Student: The target is an NAD(P)H-binding protein from Actinomycetes.

Target sequence: MKLAVIGGTGLIGSQVVRKLNESGHEAIPASQSTGVDLISGQGLDSALAGADVVIDASNSPTFDEASLDFFRASMSNLLAAGERAGVRHQVVLSIVGVDQVPQLDYYRAKTLQENLLRHGPTPYSILRATQFFEFVDAVLSWTSDGDTVRLPSTPLQPIAAAEVVDALVEVSTGTPLGGIRDIAGPEVFLSMNSAESRWRRRAMPGP

Starting binder: QELDLEEWREQAVELFETALALFEEKLKKAKDDEEKKEIEELKQYMGMFGVPVPDRRYRYVRERRR

A model of the two together, with the target as the first chain:
């Protein structure tokens, strides 16, 4: 099948493109670097031409209130262009707990993105992931660089980026979920600080 | 549950804001454009930062059927 991958040159999207193409599908990356402007909608009709599936792994350039406008415009434009192209399944990568922390502008923006998809005209799947091991590793490495920053005691269940990629490939090539699927890693840590000691003792899949 | 959830929300907000502030500090200390680009790429993980909700269970993704 033909799949358009929004954010397909980014961290997750590029791996999704690669894996779909290796599996015999035609996966096309769509991003600002390929001439697509999600806010204006420029380049979207060309990027979605002949696509059966749209995978949205795009991210906002900011994590503040401006992200609301970004996800409103980008999802609205994607849904409109997808309908014009005859897209039969739209998949969005989202985050676990997104609708439970309205104090964060970015979480409200992602919730808006999900709601636009859910109430839109296209069969859909929402894949919500927990934090990535790569994120936890980066933050811990910087705090061990002599910084005294104390991280709050928030439980974690980190997932490898490669496992998120595999889940996106599986969902996007399957029957639309018409709902939300939460995906997570194998182990719960009590906090980010306690994750460091367990991370060092356990080999995790993927970099 | 109400107290646990509200406390969890406060901690989730604090974690997000602390991590973002850490990225901004590292960007200030970046010595060249190459290091700055590396930090900005890692900052993208802020957009994929899902925090497990208290009292919910999340299955390991490889344990799902299909």
């Amino acid at each position: 099948m033909k799949l358009a991958v929004i954010g397909g040159t980014g961290l997750i999207g590029s791996q999704v493109v690669r894996k779909l193409n290796e599996s015999g599908h035609e996966a096309i990356p769509a991003s600002q670097s390929t001439g697509v402007d999600l806010i204006s909608g420029q380049g979207l009709d060309s990027a979605l031409a002949g696509a059966d599936v749209v995978i949205d792994a795009s991210n906002s350039p900011t994590f503040d209130e401006a992200s609301l406008d970004f996800f409103r415009a980008s999802m609205s434009n994607l849904l409109a262009a997808g309908e014009r192209a005859g897209v039969r399944h739209q998949v969005v990568l989202s985050i676990v707990g997104v609708d439970q922390v309205p104090q964060l502008d970015y979480y409200r923006a992602k919730t808006l993105q999900e709601n636009l998809l859910r109430h839109g005209p296209t069969p859909y799947s929402i894949l919500r992931a927990t934090q990535f091991f790569e994120f936890v590793d980066a933050v811990l490495s910087w705090t061990s660089d002599g910084d005294t920053v104390r991280l709050p005691s928030t439980p974690l269940q980190p997932i490898a980026a490669a496992e998120v990629v595999d889940a996106l490939v599986e969902v996007s090539t399957g029957t639309p979920l018409g709902g939300i699927r939460d995906i997570a890693g194998p182990e719960v840590f009590l906090s980010m600080n306690s994750a460091e000691s367990r991370w060092r003792r356990r080999a995790m899949p993927g970099p | 549950q109400e107290l646990d959830l509200e406390e969890w929300r406060e901690q989730a907000v604090e974690l997000f804001e602390t991590a973002l502030a850490l990225f901004e500090e590292k960007l200030k200390k970046a010595k060249d454009d190459e290091e700055k680009k590396e930090i900005e790429e890692l900052k993208q993980y802020m957009g994929m930062f899902g925090v497990p909700v208290p009292d919910r269970r999340y299955r390991y993704v490889r344990e799902r059927r299909r």

All structures and binding outcomes here are a model's predictions, not measurements. What does F16L do in the binder's first helix?

Tutor: It is predicted to be harmful. Phe16 nestles among the target's Phe63, Leu104, Tyr106 and Tyr107, while leucine reaches only Leu104 and Tyr107. The backbone of binder Gly47 also loses its hydrogen bond to Tyr106. This aromatic pocket probably needs a ring to fill it.

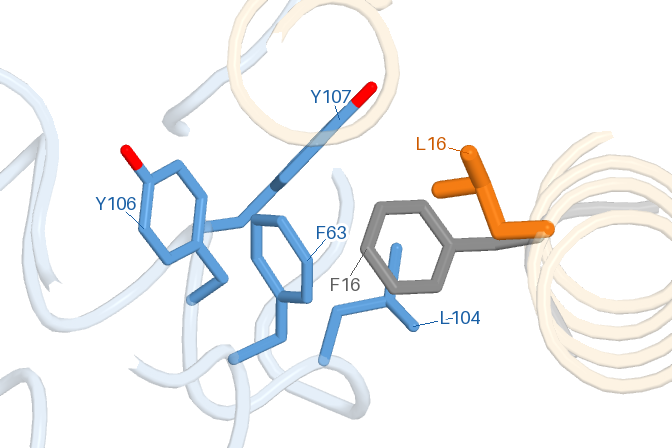
F16L, with the old side chain in gray, the new one in orange, and target Phe63, Leu104, Tyr106 and Tyr107 in blue. Here and below, any dashes link polar atoms that lie close in one sampled model; some don't hold up in repeat predictions, and the text doesn't count them.

Student: What about F49Y, just past the second helix?

Tutor: This edit is also predicted to be harmful. Phe49 lies against target Gln131 and Phe135, its backbone hydrogen-bonded to Tyr107. Tyrosine keeps Phe135 but trades the others for Val136 and Leu151, and the binder shifts. The added hydroxyl may be hard to accommodate in this largely nonpolar spot.

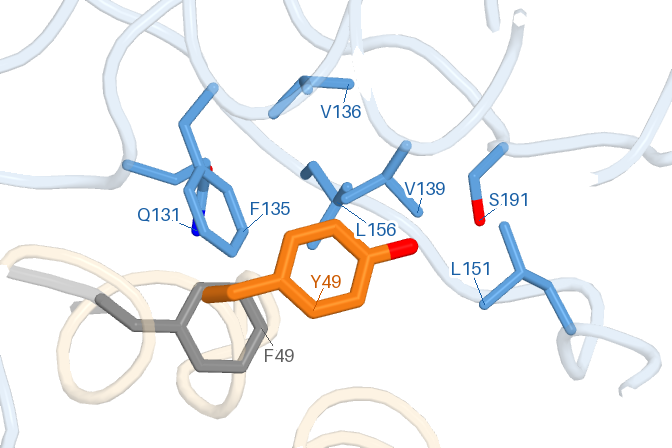
F49Y among target Gln131, Phe135, Val136 and Leu151.

Student: And P52Y, further along that loop?

Tutor: The prediction is that it is harmful. Tyrosine retains proline's contacts with target Leu156 and Gln157 and adds Pro155 and Val188. Downstream, however, binder Tyr58 and Tyr60 lose their hydrogen bonds to target Gln157 and Glu163. Proline's rigidity may keep the loop aligned.

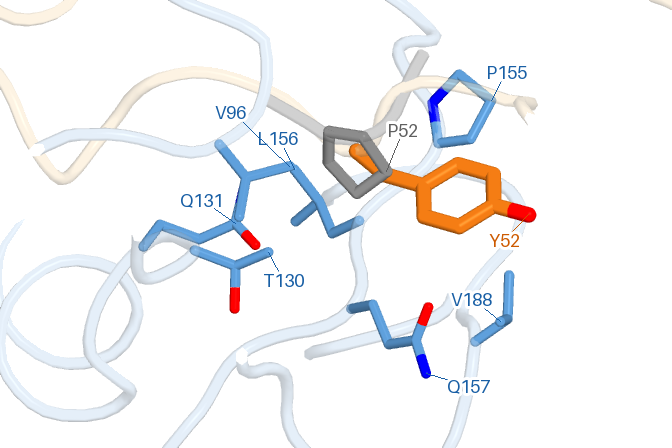
P52Y beside target Pro155, Leu156, Gln157 and Val188.

Student: How does R9N fare in the first helix?

Tutor: That mutant is predicted to be harmful. Arg9 hydrogen-bonds to the backbone of target Gln100, whereas asparagine rests against Gln103 and the binder changes position. Asparagine is probably too short to make the original bond.

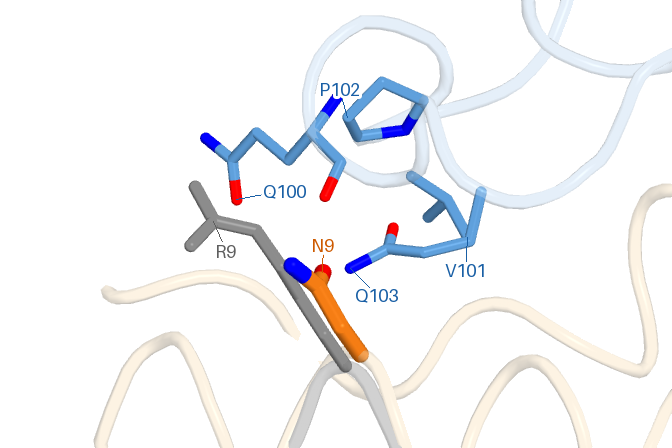
R9N near target Gln100, Val101, Pro102 and Gln103.

Student: What happens with Q44E in the second helix?

Tutor: It is predicted to be helpful, and this mutant becomes the parent sequence. Gln44 bonds to target Asn59 through its own backbone. Glutamate settles against target Gly10, Leu11 and Asn59 and hydrogen-bonds to the backbone of Leu11 and Ile12. These two begin a helix, where free NH groups suit a negative charge, which likely explains the gain. Binder Lys43 also picks up a hydrogen bond to the backbone of target Pro61.

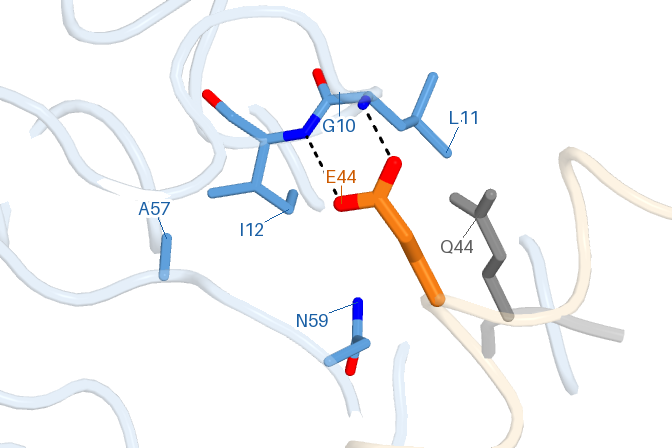
Q44E with target Gly10, Leu11, Ile12 and Asn59.

Student: On that parent, what does Q11I do in the first helix?

Tutor: Isoleucine there is predicted to be harmful, so Gln11 stays. Glutamine touches target Pro152 and hydrogen-bonds to Thr154, while isoleucine only leans on Thr154. The binder moves, separating its Ala19 and Leu20 from target Phe135 and Phe63. The polar contact may help position the helix.

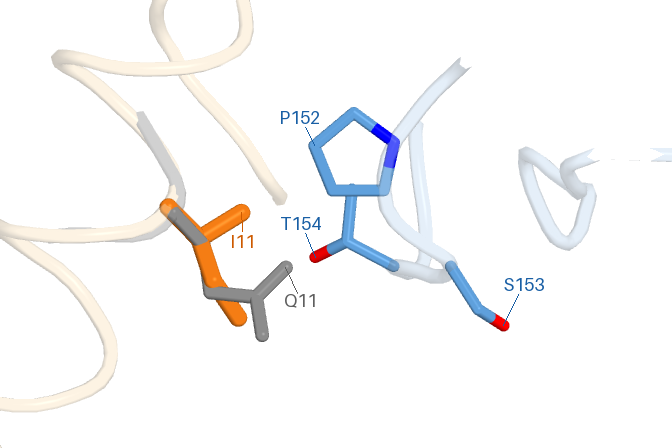
Q11I beside target Pro152, Ser153 and Thr154.

Student: And F23Y, later in the same helix?

Tutor: It is predicted to be harmful. Both rings meet target Trp142, so the local contact doesn't explain the result. Elsewhere, backbone hydrogen bonds from binder Gly47 to target Tyr106 and from binder Gly50 to target Gln131 disappear, so the cost may be indirect.

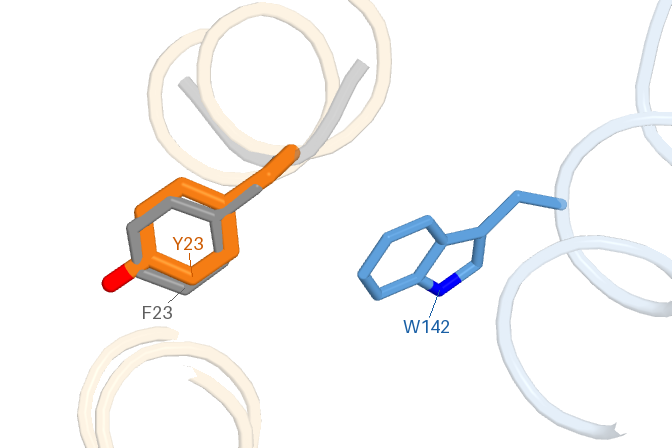
F23Y next to target Trp142.

Student: What about R64V in the binder's tail?

Tutor: This one is predicted to be harmless, with no real gain, so the parent sequence stands. Arg64 has no stable partner in this parent, and valine only grazes target Arg181.

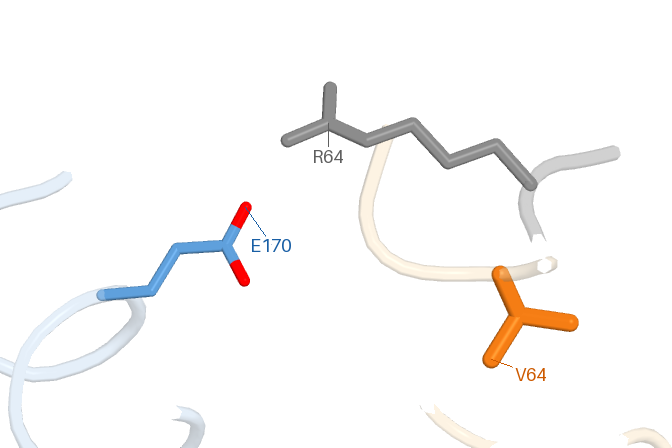
R64V with target Glu170.

Student: How does M48Y do, at the end of the second helix?

Tutor: The edit is predicted to be helpful, and it joins Q44E in the parent sequence. Met48 sits against target Leu93, Ser94, Ile95 and Phe132. Tyrosine keeps all but Ile95 and adds a hydrogen bond to the backbone of target Ser58. Its ring seems to supply the nonpolar packing while its hydroxyl reaches a polar partner.

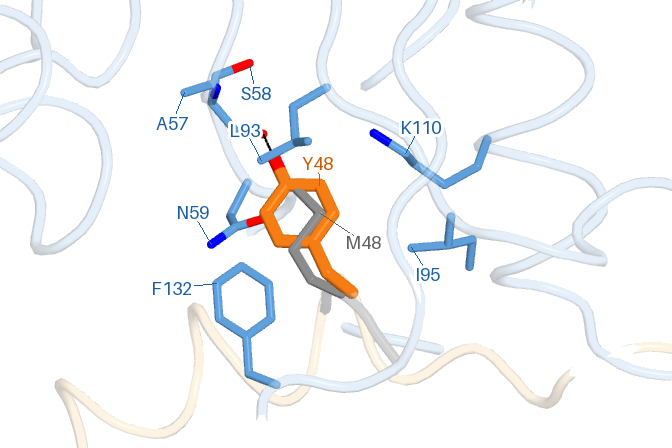
M48Y among target Ser58, Leu93, Ile95 and Phe132.

Student: What does Y45L do, one turn earlier?

Tutor: It is predicted to be harmless, though it isn't carried forward. Like tyrosine, leucine contacts target Leu11, Phe132, Glu134 and Phe135, and it swaps Ala161 for Ile12. Hydrophobic bulk appears sufficient here. Binder Glu44 loses its bond to target Ile12, but new contacts, including binder Phe23 against target Phe135, may compensate.

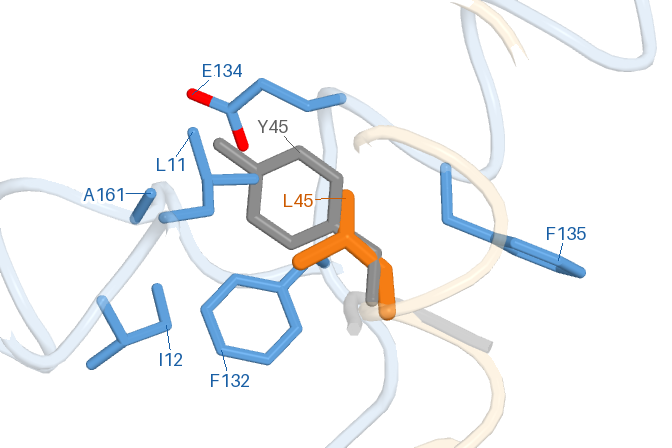
Y45L with target Leu11, Ile12, Phe132, Glu134 and Phe135.

Student: And R65L in the tail?

Tutor: The predicted effect is neutral, and Arg65 remains. Neither side chain makes lasting contact with the target.

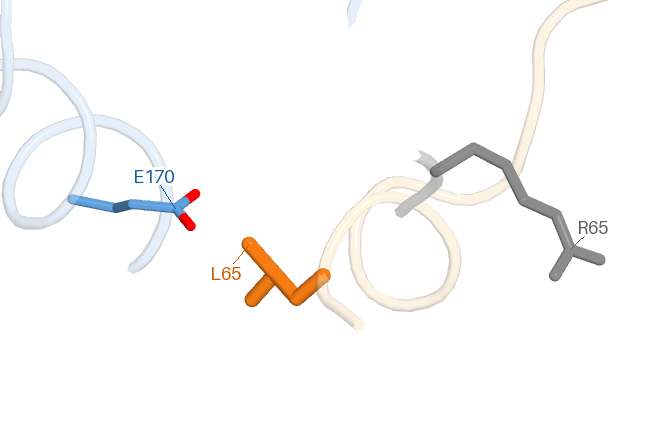
R65L near target Glu170, with the old binder overlaid on the new pose.

Student: Back in the first helix, what about R9Q?

Tutor: Glutamine is predicted to be harmless, leaving the parent sequence as it is. It preserves arginine's hydrogen bond to the backbone of target Gln100 and adds one to Gln103. Since the shorter asparagine loses the Gln100 bond and fares worse, reach seems to matter more than positive charge.

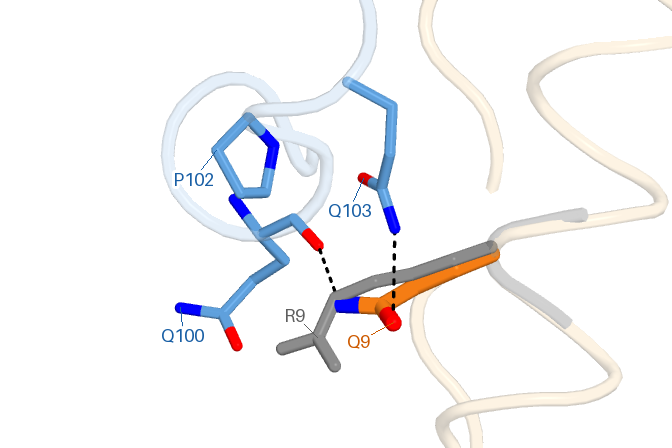
R9Q beside target Gln100, Pro102 and Gln103.

Student: What happens with R64A in the tail?

Tutor: It is predicted to be neutral and isn't kept. In the current parent, binder Arg64 lies near the similarly charged Arg181 of the target, while alanine has no settled contact. Removing that possible repulsion brings no gain, perhaps because the tail is mobile and exposed to water.

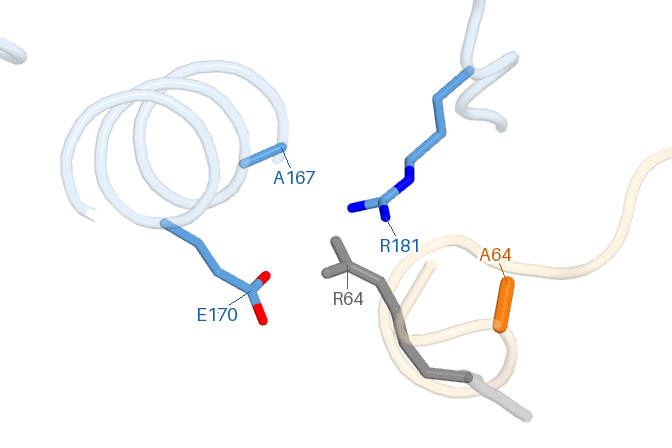
R64A with target Ala167, Glu170 and Arg181.

Student: How about L5F, early in the first helix?

Tutor: This mutant is predicted to be harmless, and Leu5 stays. Leucine just brushes target Gln100, and phenylalanine finds no consistent partner, so the extra bulk apparently goes unused.

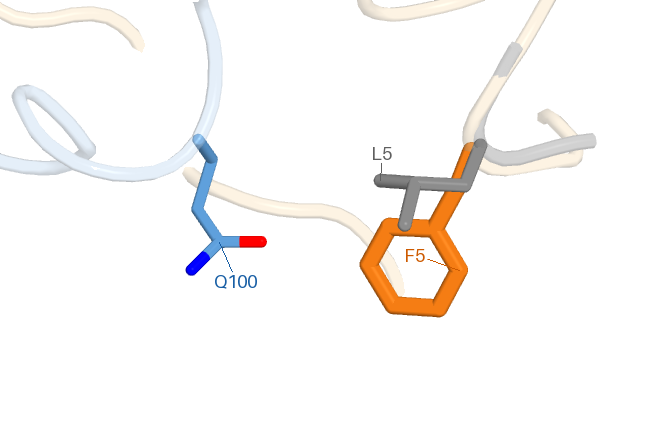
L5F near target Gln100.

Student: Does reversing a loop charge with R57E matter?

Tutor: The reversal is predicted to be neutral, so the parent sequence is unchanged. Neither arginine nor glutamate engages the target steadily from this position.

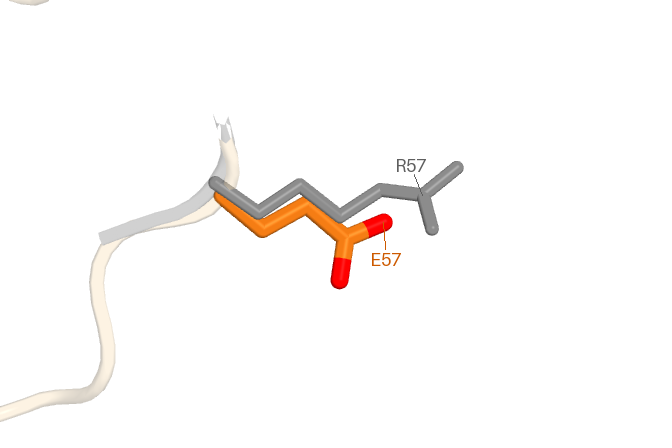
R57E, with no target residue close enough to show.

Student: And K26Q in the first helix?

Tutor: It is predicted to be harmless, but isn't adopted. Both side chains lie against target Trp142, and glutamine adds a hydrogen bond to Asp145. That bond may simply replace one with water.

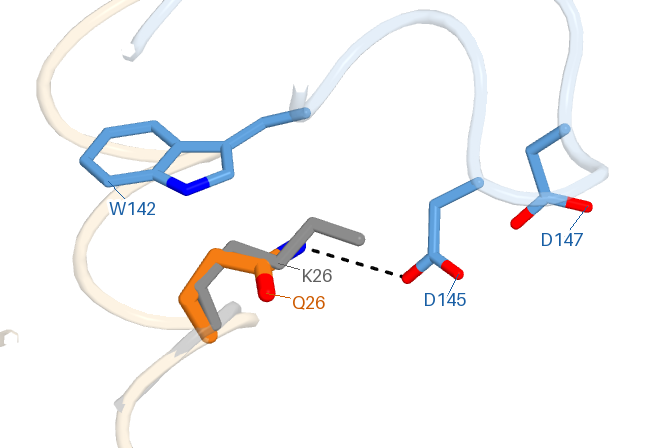
K26Q beside target Trp142, Asp145 and Asp147.

Student: What does M46F do in the second helix?

Tutor: Phenylalanine is predicted to be harmless there, and Met46 is retained. Both residues contact target Phe63 and Phe135, suggesting that a flexible nonpolar chain and a ring serve about equally well.

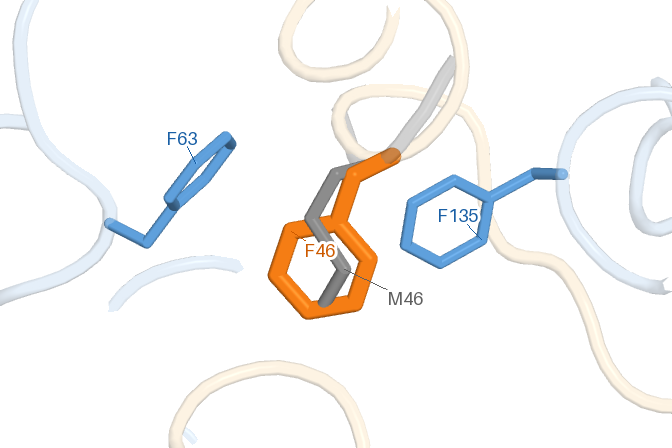
M46F with target Phe63 and Phe135.

Student: What about R64E in the tail?

Tutor: It is predicted to be neutral and is not taken up. Arginine's close approach to target Arg181 disappears, but glutamate forms no stable salt bridge in its place. With valine and alanine behaving similarly, this position seems to contribute little.

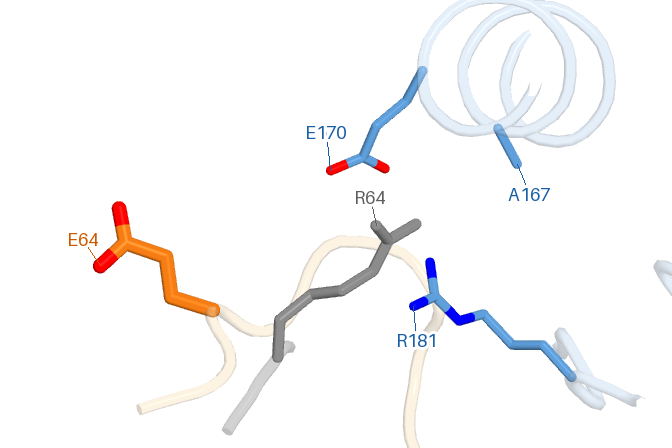
R64E near target Ala167, Glu170 and Arg181.

Student: Which design comes out best overall?

Tutor: The one carrying Q44E and M48Y. It is predicted to bind better than the starting binder, and its interface is modelled with confidence.

Final sequence: QELDLEEWREQAVELFETALALFEEKLKKAKDDEEKKEIEELKEYMGYFGVPVPDRRYRYVRERRR

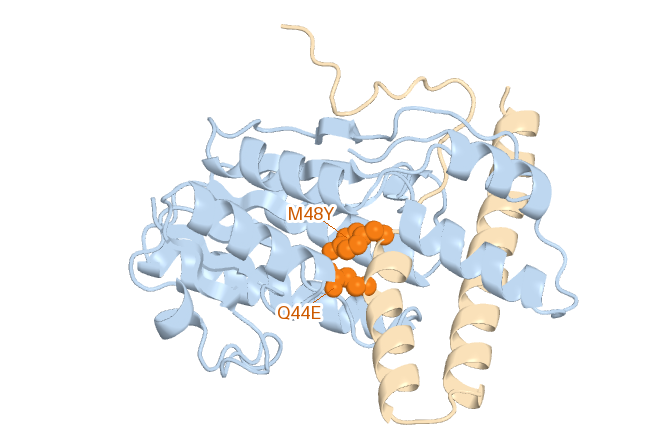
The whole final complex, with the target in pale blue, the binder in pale orange, and the changed side chains, Glu44 and Tyr48, as orange spheres.

Student: So what does this target want from a binder?

Tutor: The predictions favor second-helix side chains that hydrogen-bond to the target's backbone: glutamate at binder position 44, facing the helix that starts at target Leu11, and tyrosine at 48, reaching target Ser58. Nearby, binder positions 45 and 46 cover a hydrophobic surface that includes target Phe63, Phe132 and Phe135, and they accept both the aromatic and aliphatic residues tried.

In the binder's first helix, the predictions favor phenylalanine at 16 and 23, glutamine over isoleucine at 11, and a hydrogen-bond donor at 9 long enough to reach target Gln100. In its loop, they favor Phe49 and Pro52, with Tyr58, Tyr60 and Val61 extending the interface, although those three are not varied.

They argue against shrinking binder Phe16, adding hydroxyls to Phe23 or Phe49, or putting tyrosine in place of Pro52, all edits that come with lost hydrogen bonds elsewhere. The changes tried at binder positions 5, 26, 57, 64 and 65 offer little predicted gain or loss.